User: The target is a dipteran RIIa domain-containing protein.

Target sequence: MSYMMAKTLEEQSLRECEHYIQTHGIQRVLKDCIVQLCVCRPENPVQFLRQYFQKLERVSPTSL

Starting minibinder: PKLSAEQLIELFIARADREAERYKPQIEEFERAVAENGGELDYENYSDEEMKIPALYLFLQAKRSRSSSISARIVLLIFALYLFSVSEQDEDNQ

All structures and binding outcomes here are computed, not measured. What does the binder mutation D48E do?

Advisor: D48E is predicted to impair binding. In the binder's second helix, D48 hydrogen-bonds to target Q27 and forms a salt bridge with target K31. Glutamate keeps the charge, so its extra length may be the problem, though the mutant's pose is uncertain.

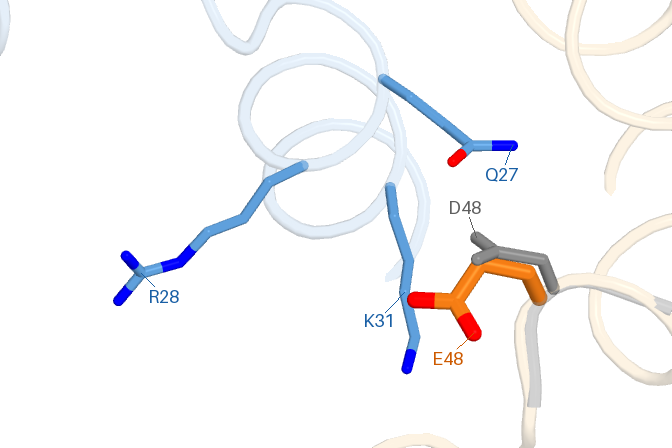
D48E near target Q27, R28 and K31, with the old side chain gray, the new one orange and target residues blue. These views use one predicted model apiece and draw its polar contacts as dashes; the description keeps to bonds found in a majority of the models.

User: What about P1F?

Advisor: This mutant is inferior by the score. At the binder's N-terminus, P1 only grazes target L9, whereas F1 lies against target E16, C17 and Y20. Binder K2 and L3 gain backbone hydrogen bonds to target S13, while L3 leaves target L9. These mostly added contacts do not explain the decline.

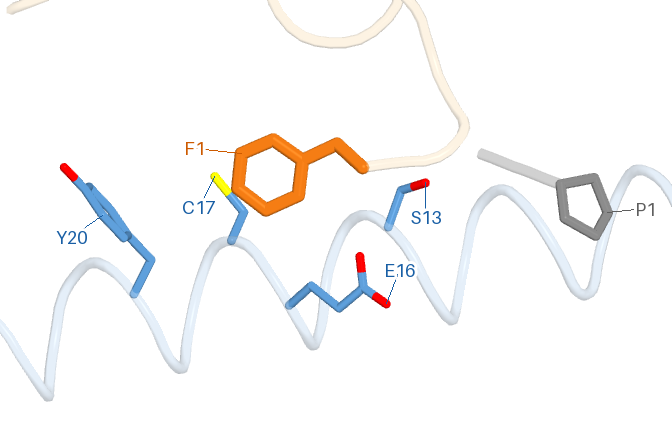
P1F with target S13, E16, C17 and Y20, the old binder overlaid on the new pose.

User: And L3M with A55V?

Advisor: Predicted affinity is about unchanged, so the parent stays. In the binder's opening loop, M3 keeps target E10 and S13 but loses L9. In helix 2, V55 rests against target I34, which alanine only brushes. Binder I78 also gains I34, while binder M51 loses target K31 and I34. Gains and losses may cancel.

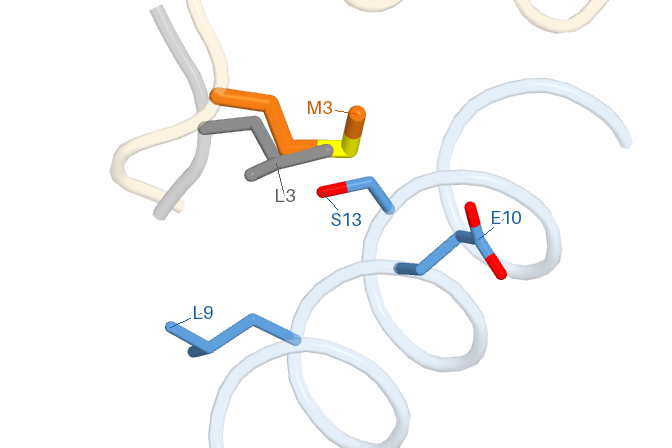
L3M beside target L9, E10 and S13.

User: How do Y82L and F84M fare together?

Advisor: Predicted affinity falls. Both sit in binder helix 3, where Y82 meets target Q27, L30, K31 and I34, and F84 meets target L14, C17, E18 and I21. Broad rings may cover these patches better than aliphatic chains, but the new pose is unreliable and neither mutation is isolated.

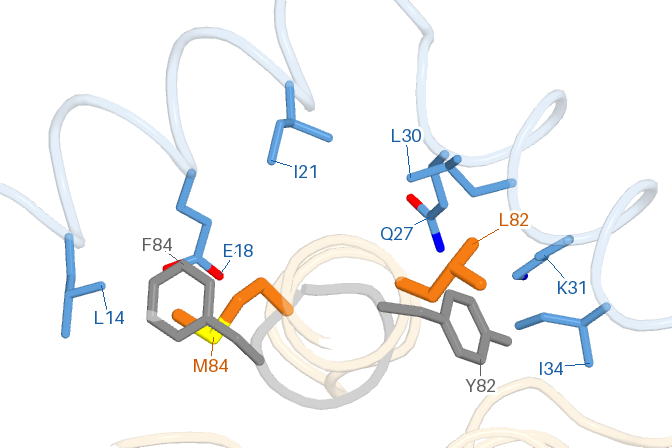
Y82L and F84M among target L14, E18, I21, Q27, L30, K31 and I34.

User: What happens with M51I?

Advisor: The mutant is less likely to bind, by the model. M51, in helix 2, lies across target K31, I34 and V35. Isoleucine cannot be placed with confidence; although also hydrophobic, it branches near the backbone and may lack methionine's flexible reach.

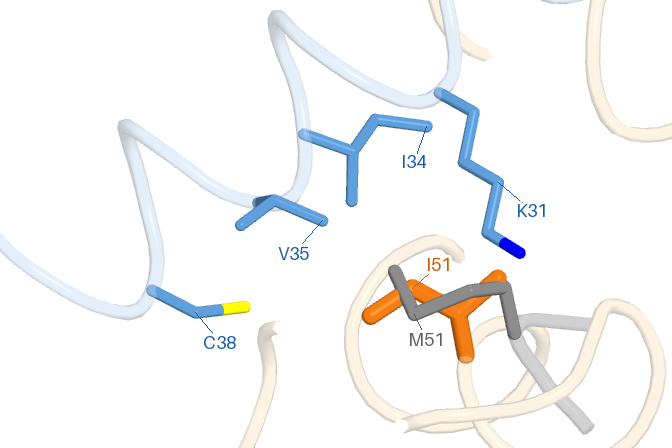
M51I with target K31, I34, V35 and C38.

User: What about Y82M?

Advisor: Predicted affinity falls sharply. No dependable pose emerges, but this single mutation suggests that a slender hydrophobic chain cannot replace tyrosine's flat ring against target L30, I34 and their neighbors.

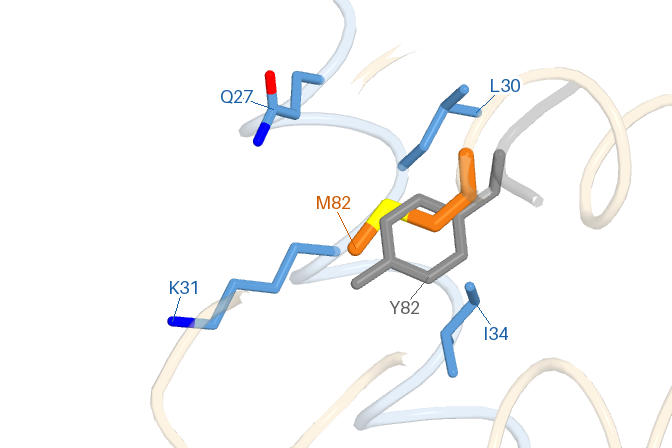
Y82M near target Q27, L30, K31 and I34.

User: And V34A with L81G?

Advisor: The pair is inferior by the score. Binder V34, in helix 1, only skims target R41, and L81, in helix 3, lightly touches target I21 and L30. Such faint contacts explain little, and the new arrangement is uncertain. Glycine may loosen the helix, but either mutation could be responsible.

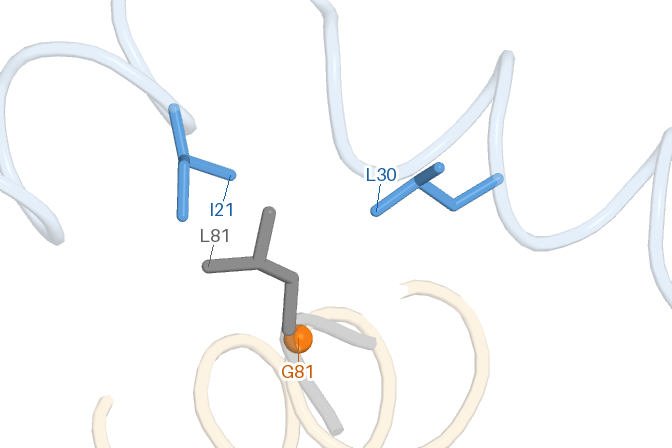
L81G beside target I21 and L30.

User: What does M51Y do?

Advisor: It is predicted to impair binding severely. Where methionine fits against target K31, I34 and V35, tyrosine has no reliable placement. Taken with M51I, this suggests that the site prefers a flexible, unbranched chain to a branch or a ring.

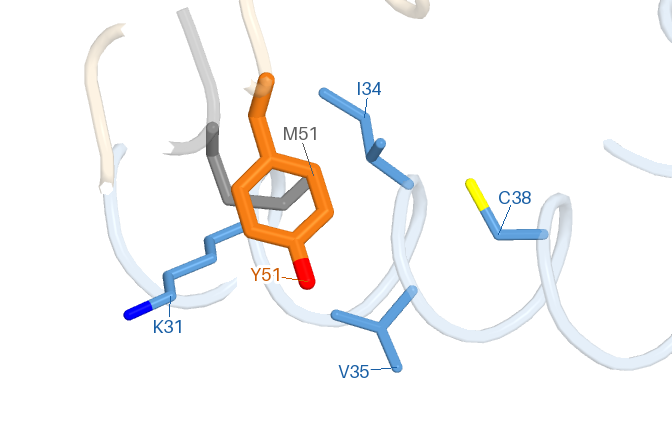
M51Y with target K31, I34, V35 and C38.

User: How about Y82E?

Advisor: By the model, this mutant is far less likely to bind. Glutamate might in principle pair with target K31, but it removes the ring and would bring charge near hydrophobic target L30 and I34. That explanation is an inference, since the pose is doubtful.

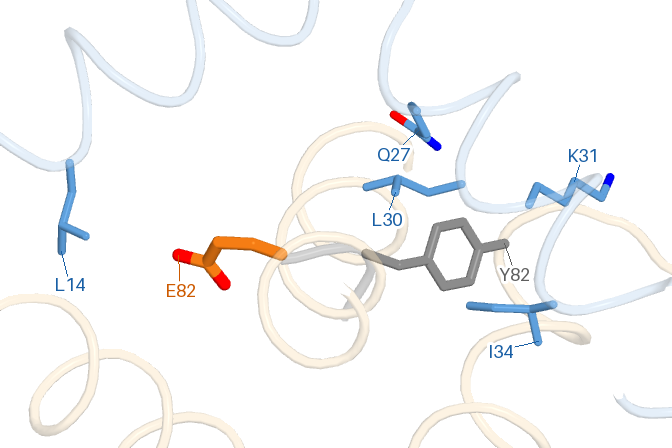
Y82E overlaid on the parent's pose, with target L14, Q27, L30, K31 and I34.

User: And L8K with Y82V?

Advisor: The combination is far inferior by the score. L8, in helix 1, contacts target C17, a nonpolar partner that may suit lysine poorly. Valine is probably too short to span the patch under binder Y82. Neither new residue is confidently located, and their effects cannot be separated.

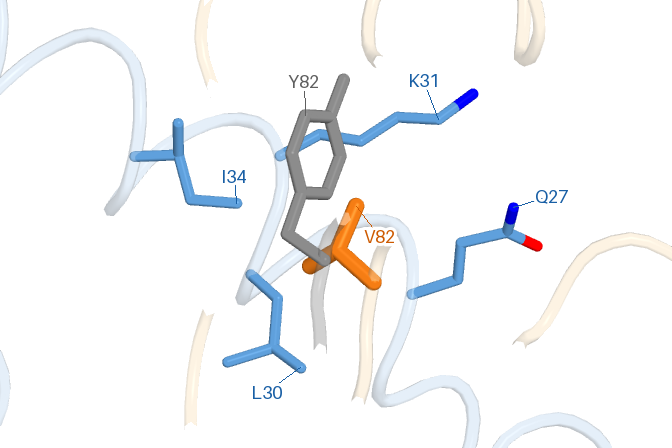
Y82V near target Q27, L30, K31 and I34.

User: What about L11V with D92N?

Advisor: Predicted affinity rises, and this mutant becomes the parent. In helix 1, V11 keeps leucine's contact with target E10 and adds target L14. In helix 3, D92 has no steady partner, whereas N92 hydrogen-bonds to target E18. Binder L81 also settles against target I21. An amide can donate a hydrogen bond to a glutamate that aspartate would repel, and the added hydrophobic contacts may help too, so neither mutation earns sole credit.

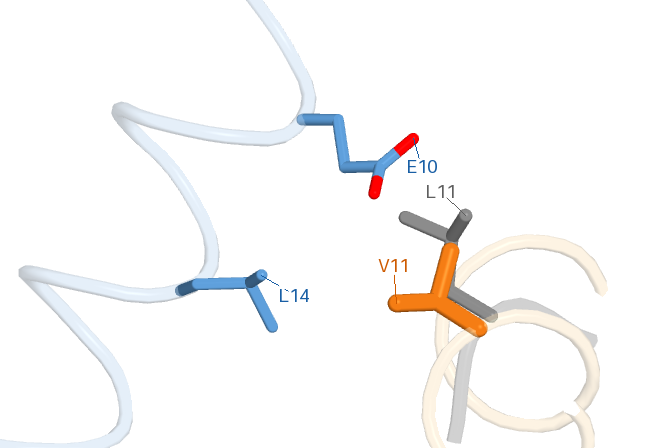
L11V beside target E10 and L14.

User: How do L81Y and F84L fare?

Advisor: Together they are predicted to impair binding greatly. In the parent, L81 sits against target I21 and L30, and F84 covers target L14, C17, E18 and I21. Tyrosine may crowd the first site while leucine underfills the second, though there is no trustworthy pose to confirm either.

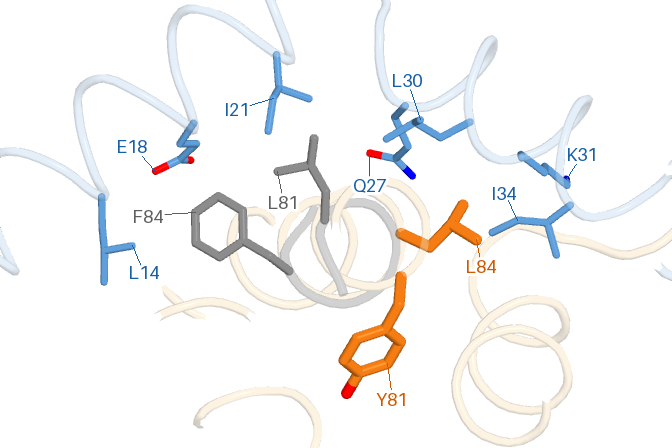
L81Y and F84L overlaid on the parent's pose, with target L14, E18, I21, Q27, L30, K31 and I34.

User: What happens with A55M?

Advisor: Predicted affinity falls steeply. A55 just reaches target I34, and methionine's position is unresolved. Since valine is tolerated here alongside L3M, there seems to be room for a small side chain but not a long one.

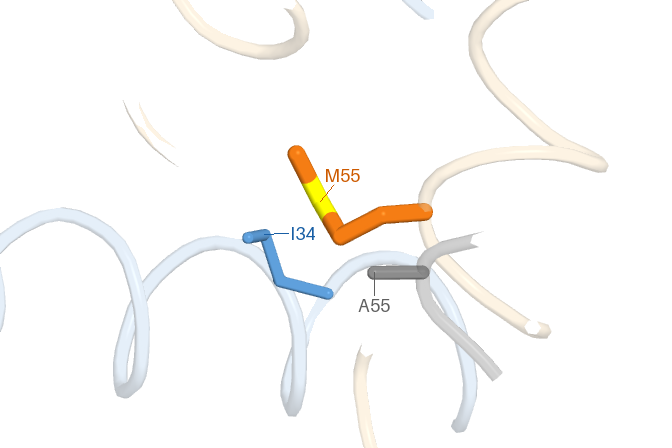
A55M next to target I34.

User: And F79I with V86F?

Advisor: This mutant is much less likely to bind, by the model. In helix 3, F79 presses against target I34 and L37, whereas I79 merely grazes I34. Binder position 86 only brushes target Q27 with either side chain. Binder S85 gains a hydrogen bond to Q27, but target E18 loses its packing with binder E88 and its hydrogen bond with N92. Lost aromatic coverage is a plausible cause, though V86F may contribute.

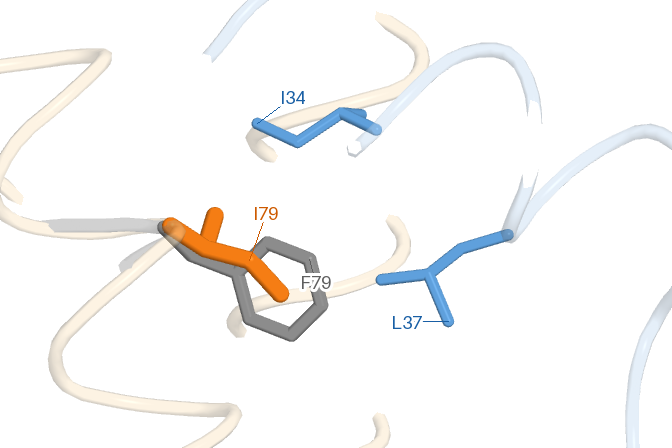
F79I with target I34 and L37.

User: What does E91R do?

Advisor: E91R is superior by the score and joins L11V and D92N in the parent. Neither glutamate nor arginine makes a steady target contact from this helix 3 position, so the contacts do not explain why the charge reversal helps.

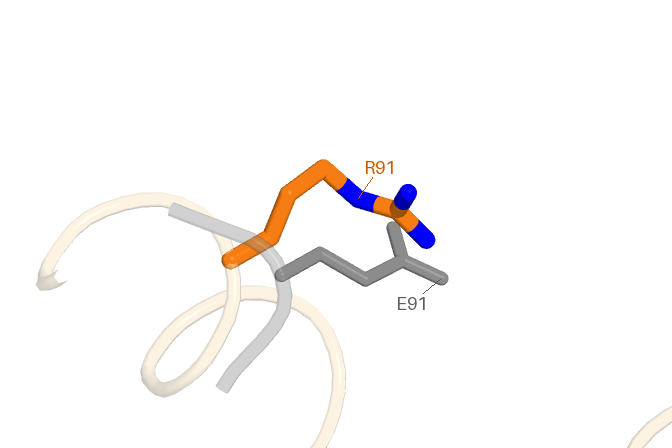
E91R, with no target residue close enough to draw.

User: How about V75L?

Advisor: It is predicted to improve binding and is kept. In helix 3, V75 scarcely reaches target V46 and L49, while L75 nestles against target P45 and V46. Leucine's extra length probably closes a gap to this hydrophobic patch.

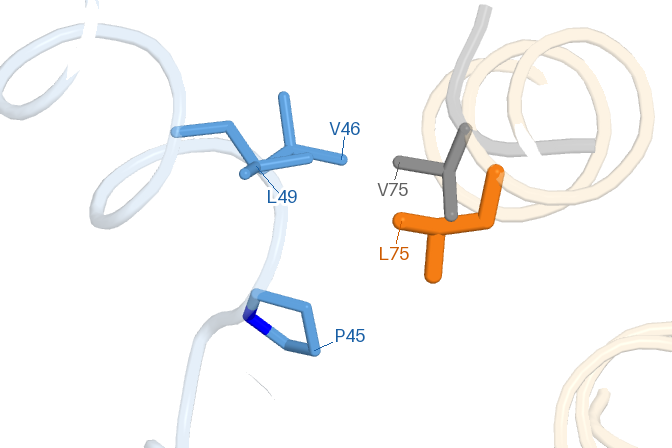
V75L near target P45, V46 and L49.

User: Which design is best overall?

Advisor: The one carrying L11V, V75L, E91R and D92N, which is far superior to the start by the score and has a confidently predicted interface.

Its sequence: PKLSAEQLIEVFIARADREAERYKPQIEEFERAVAENGGELDYENYSDEEMKIPALYLFLQAKRSRSSSISARILLLIFALYLFSVSEQDRNNQ

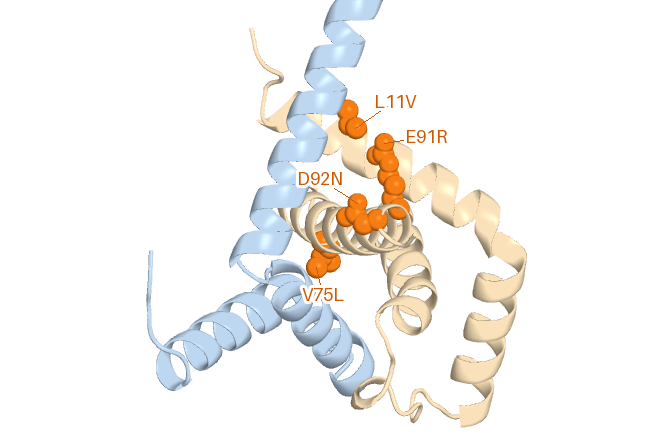
The final complex, with the target pale blue, the binder pale orange and side chains that differ from the start as orange spheres.

User: What does this target want from a binder?

Advisor: The predictions favor a hydrophobic face centered on binder helix 3. Aromatic Y82 over target L30 and I34 has the clearest support, and L75 suits target P45 and V46. The rings of F79 and F84 and the leucine at 81 also look valuable, though that evidence comes from paired mutations. In helix 2, the model prefers short, acidic D48, flexible M51 and a small residue at 55.

At the edges, it favors binder V11 by target L14 together with N92 as a hydrogen-bond donor to target E18. Binder R91 is favored too, despite lying near the like-charged target R15 in the final complex.

The predictions argue against removing the binder's interface rings, putting a branch or ring at 51, or adding a long side chain at 55. Extra contacts alone, as with P1F, do not ensure higher predicted affinity.